Student: How does this starting minibinder sit on its target, the RNA polymerase subunit Rpo4 from Asgard archaea?

Binder: SPPSSAELRREFERLLRRRGLGFLLDERDEYDDEEFNREFDRAYALFERAARVIGPERALRVFFAKMANYLKRSR

Target: MPKEIISEEEVTLPQVKKLLAQRSKEGELSFQQSITLEHASTFSRLAPAASTKLVDRLLKKYEVSRAQAVQIVNIAPTTVEELKSILDARSANLTDEQMIEIVDLVIKSRS

Predicted starting complex, target first:
Amino acid sequence: MPKEIISEEEVTLPQVKKLLAQRSKEGELSFQQSITLEHASTFSRLAPAASTKLVDRLLKKYEVSRAQAVQIVNIAPTTVEELKSILDARSANLTDEQMIEIVDLVIKSRS
Amino acid sequence: SPPSSAELRREFERLLRRRGLGFLLDERDEYDDEEFNREFDRAYALFERAARVIGPERALRVFFAKMANYLKRSR
Repeated sequence: MPKEIISEEEVTLPQVKKLLAQRSKEGELSFQQSITLEHASTFSRLAPAASTKLVDRLLKKYEVSRAQAVQIVNIAPTTVEELKSILDARSANLTDEQMIEIVDLVIKSRS
Repeated sequence: SPPSSAELRREFERLLRRRGLGFLLDERDEYDDEEFNREFDRAYALFERAARVIGPERALRVFFAKMANYLKRSR
């Protein structure tokens, strides 16, 4: 049976923090969720608004899954080699030119 | 010379414990939860691939980002 779509959707680390912070108001975070909330901002590389905008842009412009777009944003690769290390380029439908474009978008989103 | 898989695993485990995330290692070793084990192993595979390019300290983000998306929905 499928799980709830919203709870299984891949989201950026700032969004993970937002979701867990909202749950903690109800006093029901597990130990694992509590530790995840604590570390989500430590591992984030982009501001929350920039993260959301970049995921949306990647999904609109490139043939990437949401899971792939979220990983690109969470890791914030700054070279094509780094981008390839977090994607399986064989299974992603991206050209070398598109990978260069994505890296440029990530770099600009960090400023 | 590039690190062996065993050297990367030791560094990964050291980094996780330093960050207060060692419970994930304990649960992987002692917990017979097929979904948790599958997601942990997937996240580790992503870590290892990235660590060979960007180093284990920065690659820990890859592991955590994947695990966090799984852990956010667990009870």

Tutor: All structures and outcomes here are computed, and none is measured. Binder helix 4 forms most of the interface, with F64 nestled among target L13, T36, H39, A40 and F43, and R58 and K66 making salt bridges to target E82 and E10. Helix 2 rests near target Q32 and F43, and helix 3 near target E82 and S85.

Student: What does F23Q/F64K/L71A do?

Tutor: It is predicted to be severely damaging, leaving no reliable pose. The binder gives up F64's ring and two hydrophobic side chains beside target Q32. Lysine probably suits the largely nonpolar pocket poorly, though any of the mutations could contribute.

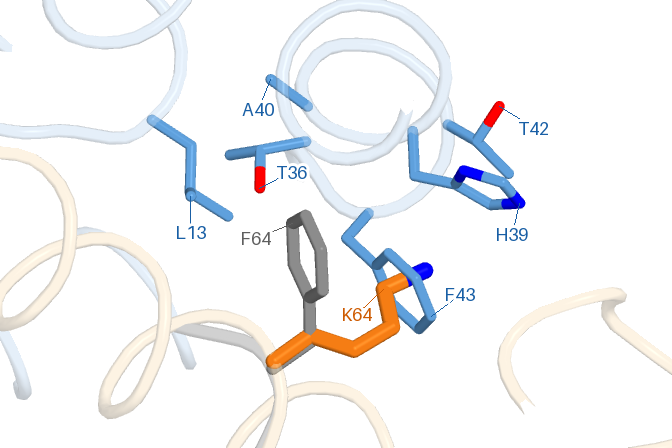
F64K overlaid on the earlier pose, with the old side chain gray, the new one orange, and target residues including L13, H39 and F43 blue. The close-ups each come from a single predicted structure, whose polar contacts are dashed; some don't hold up in repeat predictions, and the text doesn't count them.

Student: And K72A?

Tutor: That is expected to enhance affinity, and it becomes the baseline. On helix 4, lysine hydrogen-bonds to the backbone of target S7 and E9 but also lies against V11, V16, L19 and L20. Alanine still touches V16 and L20, plausibly sparing the cost of burying a charge.

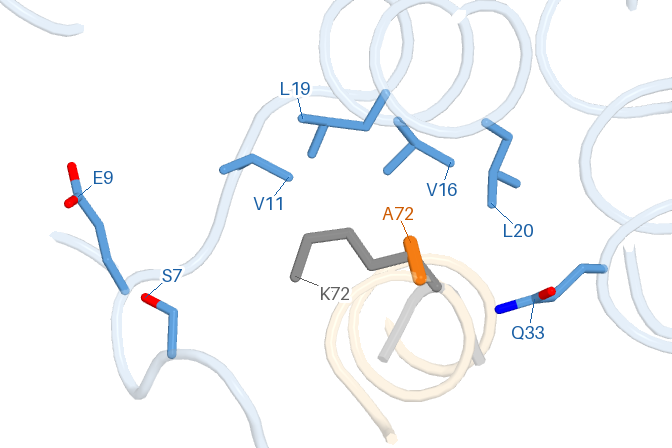
K72A beside target V11, V16, L19 and L20.

Student: What about E27Y/R49D/V53D?

Tutor: It is predicted to bind more weakly, so the baseline stands. Binder position 27 loses its hydrogen bond to target Q32, while helix 3 lets go of target L87 and E81. Nearby target glutamates may repel the new aspartates.

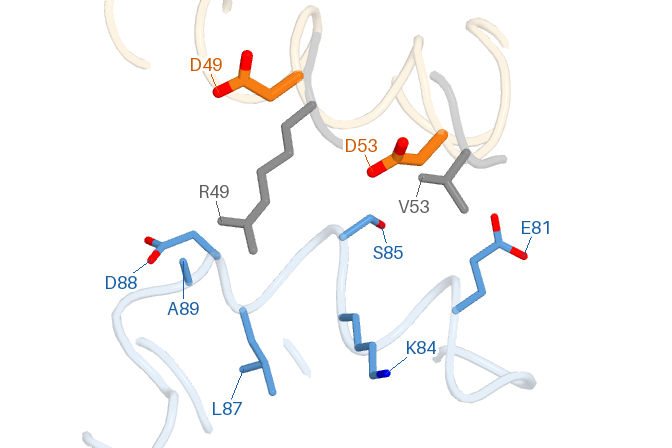
V53D/R49D near target E81, S85 and L87.

Student: How does I54G/F64Q/N69G fare?

Tutor: It is computed to be highly unfavorable and is dropped. With no trustworthy pose, I can only infer that it sacrifices packing in the F64 pocket and against target E82 and E10, while the glycines may loosen helices 3 and 4.

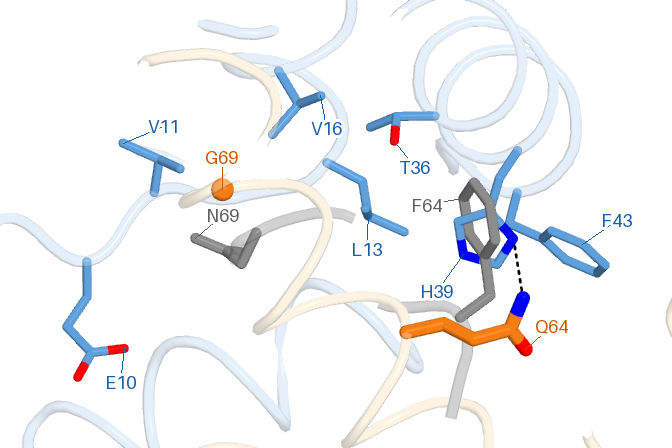
F64Q/N69G with target E10, V11, L13 and F43.

Student: And A50S/R61W/F64L?

Tutor: This step is expected to reduce affinity and is not kept. Binder L64 only grazes target H39, suggesting that hydrophobicity alone cannot replace the ring. Meanwhile, W61 trades target R45 and I75 for T42, and S50 makes little contact.

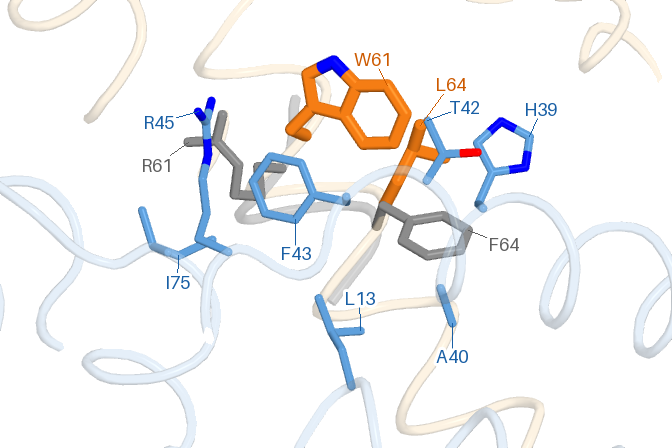
R61W/F64L near target H39, T42, F43 and R45.

Student: What happens with F12L/A50H/I54M?

Tutor: It is predicted to bind more tightly and becomes the baseline. On helix 3, H50 rests against target S85 and I86, where alanine hardly reaches, and M54 adds target I75 to its E82 contact. The longer side chains probably fill spare room. Position 12, on helix 1, has no lasting target contact either way.

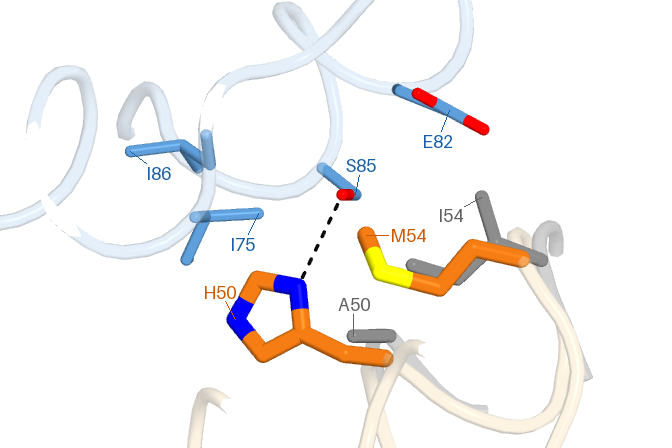
I54M/A50H beside target I75, E82, S85 and I86.

Student: What about L21A/E27T/R61M?

Tutor: That is computed to be unfavorable and is set aside. Each mutation gives something up: A21 loses target H39, T27 the hydrogen bond to target Q32, and M61 the one to target I75's backbone. Removing a positive charge near target R45 apparently does not compensate.

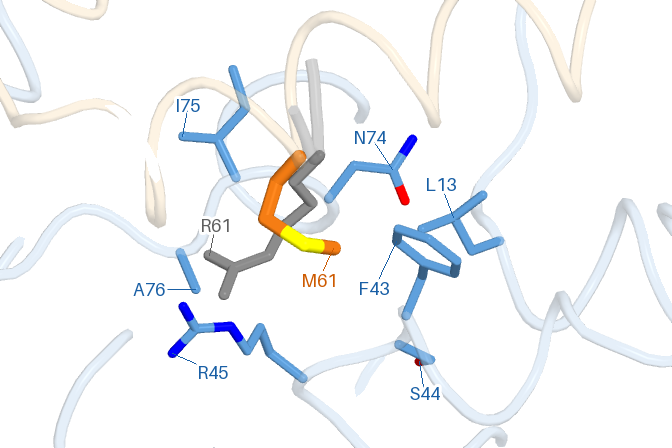
R61M near target F43, R45 and I75.

Student: And R58L/A65E/R73I?

Tutor: It is predicted to bind far more weakly, so the baseline stays. Helix 4 loses its salt bridge to target E82, and E65 puts a charge where alanine meets the nonpolar target L13. New hydrogen bonds, including a backbone pairing of binder I73 with target I6, seem insufficient.

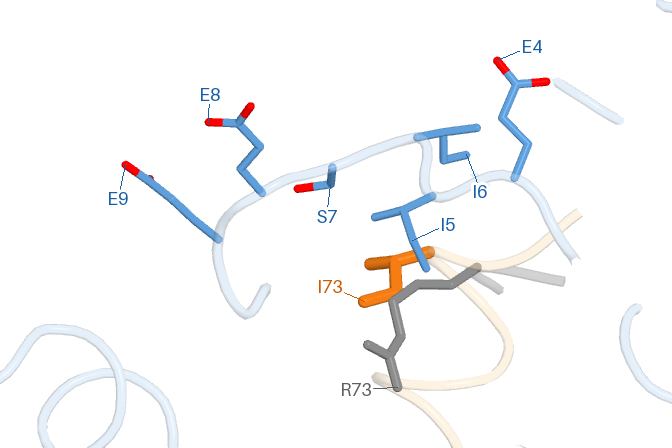
R73I alongside target I5, I6, S7 and E8.

Student: What does R19F/A65M/A68N do?

Tutor: It is expected to reduce affinity sharply and is discarded. No dependable pose emerges. Both binder alanines lie close to target L13, so larger residues may crowd helix 4 away, though the helix 1 mutation beside target F43 could also matter.

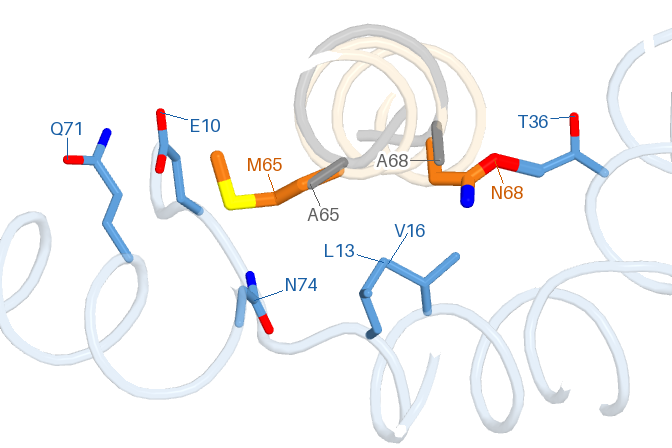
A65M/A68N with target L13, V16, T36 and N74.

Student: How about H50A/M54I/A72Y?

Tutor: This is predicted to be damaging and is not adopted. The helix 3 reversions surrender packing against target I75 and I86. Binder Y72 reaches target V11 and V16, but its own effect cannot be separated from theirs.

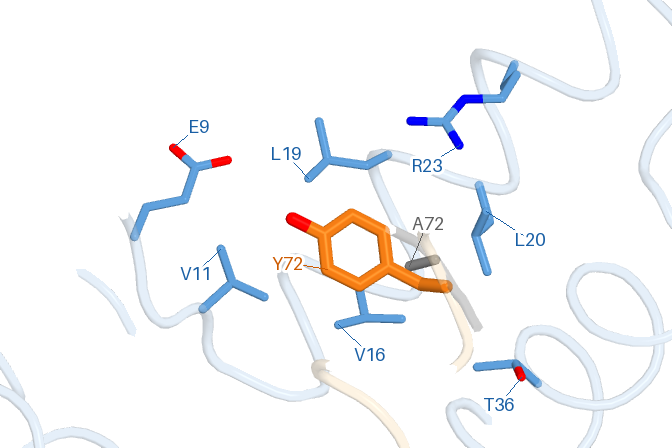
A72Y beside target V11, V16 and L20.

Student: And F23H alone?

Tutor: It is predicted to be tolerated, without a gain, so F23 stays. On helix 2, histidine keeps target I35 and touches F31 instead of Q32, suggesting that a more polar ring can serve here.

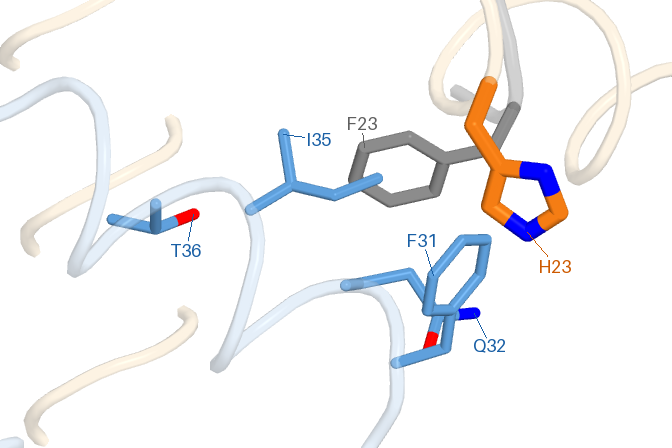
F23H near target F31, Q32 and I35.

Student: What about A72S?

Tutor: That is computed to be neutral, and alanine remains. Serine keeps the contact with target L20 and the backbone hydrogen bond to target R23, probably because it is nearly as small.

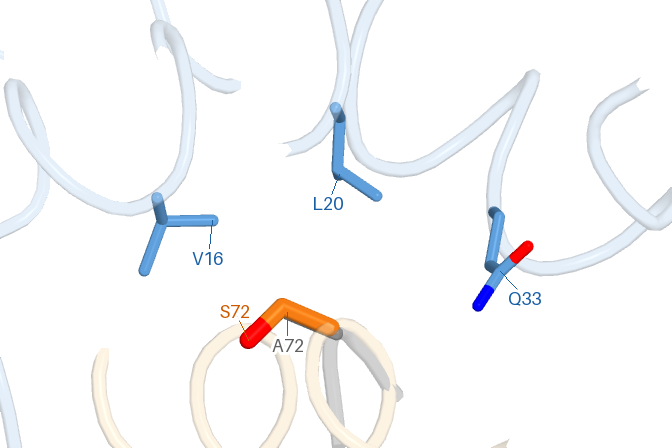
A72S with target V16, L20 and Q33.

Student: How does R58K/R61A/R75S fare?

Tutor: Predicted affinity is about the same, and the baseline holds. Binder K58 preserves the salt bridge to target E82. A61 loses a hydrogen bond but also removes the like charge beside target R45, effects that may cancel. Terminal position 75 only brushes the target either way.

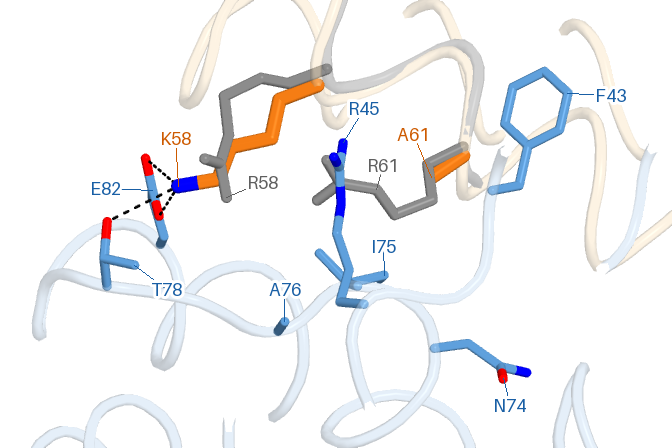
R58K/R61A near target R45, I75, T78 and E82.

Student: And R19N/V62A/S74Q?

Tutor: This step is predicted to be advantageous and becomes the baseline. Binder N19 keeps its backbone hydrogen bond to target H39 but leaves F43, A62 still meets target I75, and Q74, in the tail, retains backbone bonds to target R23 and Q33. Elsewhere, binder H50 gains target I75 and R73 gains target E8, but the contacts do not clearly explain the improvement.

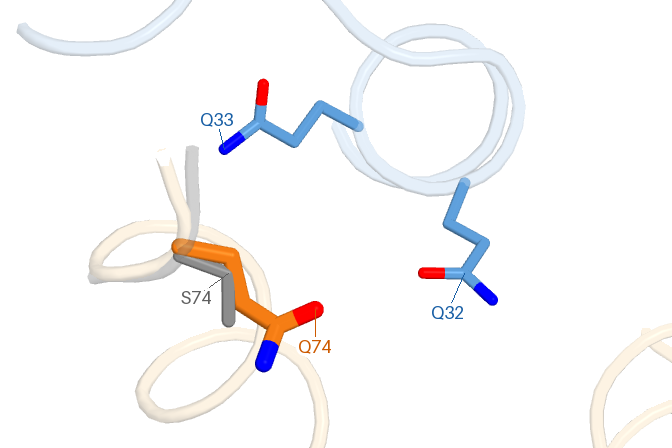
S74Q beside target Q32 and Q33.

Student: What does Y44L do?

Tutor: It is expected to leave affinity essentially unchanged and is not carried forward. Neither side chain at this helix 3 position steadily touches the target.

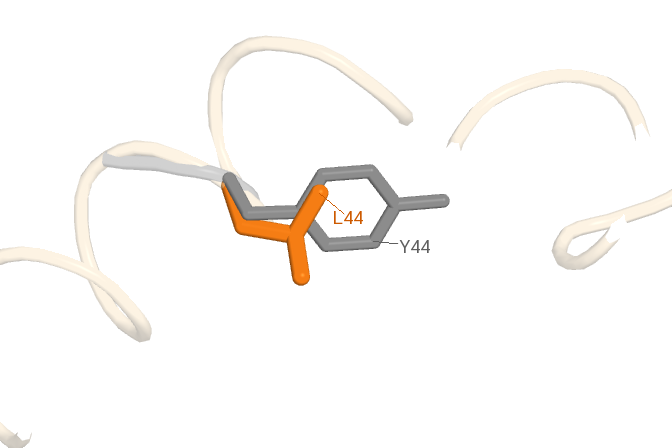
Y44L, with no target residue close enough to draw.

Student: And F64R?

Tutor: It is predicted to bind much more weakly, so F64 stays. Arginine touches target F43 but loses L13, T36, H39 and A40. This single mutation isolates the position's importance, and the pocket seems to need an uncharged aromatic ring, consistent with the steps containing lysine, glutamine or leucine there.

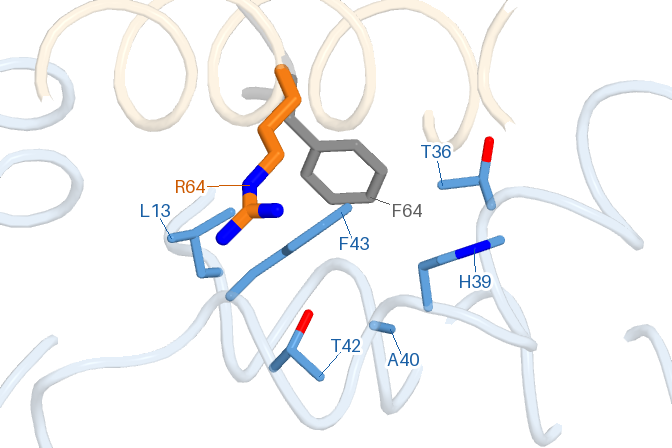
F64R with target L13, T36, H39, A40 and F43.

Student: What about G20A/A68M/L71N?

Tutor: It is computed to be strongly unfavorable and is dropped. Binder N71 loses leucine's packing against target Q32 and its backbone bond to Q33. M68 presses against target T36, perhaps too bulky for that space, while loop position 20 remains peripheral.

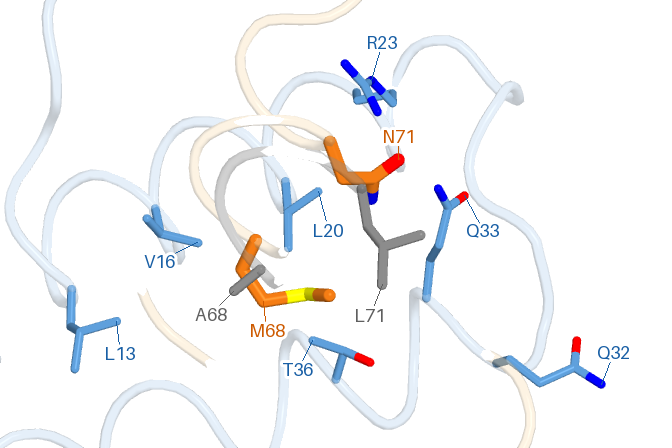
L71N/A68M near target Q32, Q33 and T36.

Student: Which design comes out best overall?

Tutor: The one carrying F12L/R19N/A50H/I54M/V62A/K72A/S74Q. It is predicted to bind far more tightly than the start, with a confidently modelled interface.

Its sequence is: SPPSSAELRRELERLLRRNGLGFLLDERDEYDDEEFNREFDRAYALFERHARVMGPERALRAFFAKMANYLARQR

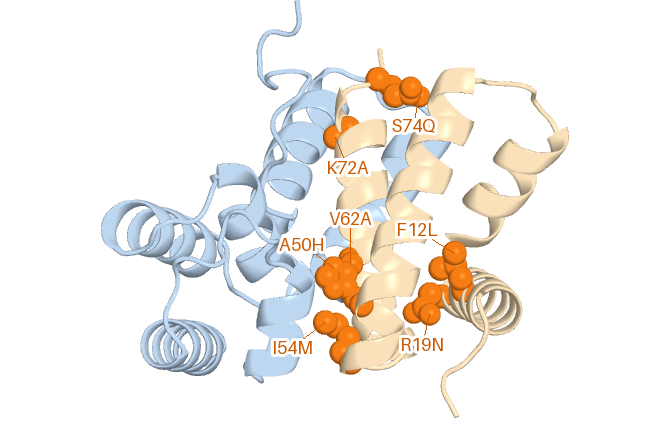
The final complex, with the target pale blue, the binder pale orange, and side chains that differ from the start as orange spheres.

Student: So what does this target want from a binder?

Tutor: The predictions favor a helix 4 anchored by F64, with a small residue, alanine or serine, at 72 facing target L20. Single mutations support both points. Combined steps suggest keeping alanines at binder positions 65 and 68, leucine at 71, a positive charge at 58 for target E82, and E27 to hydrogen-bond with target Q32. They also favor H50 and M54 reaching toward target I75 and I86, while binder positions 23 and 44 allow some variation. The predictions argue against replacing the F64 ring, adding bulk or charge where helix 4 lies close to target L13, and placing acidic residues on helix 3 opposite target E81 and S85.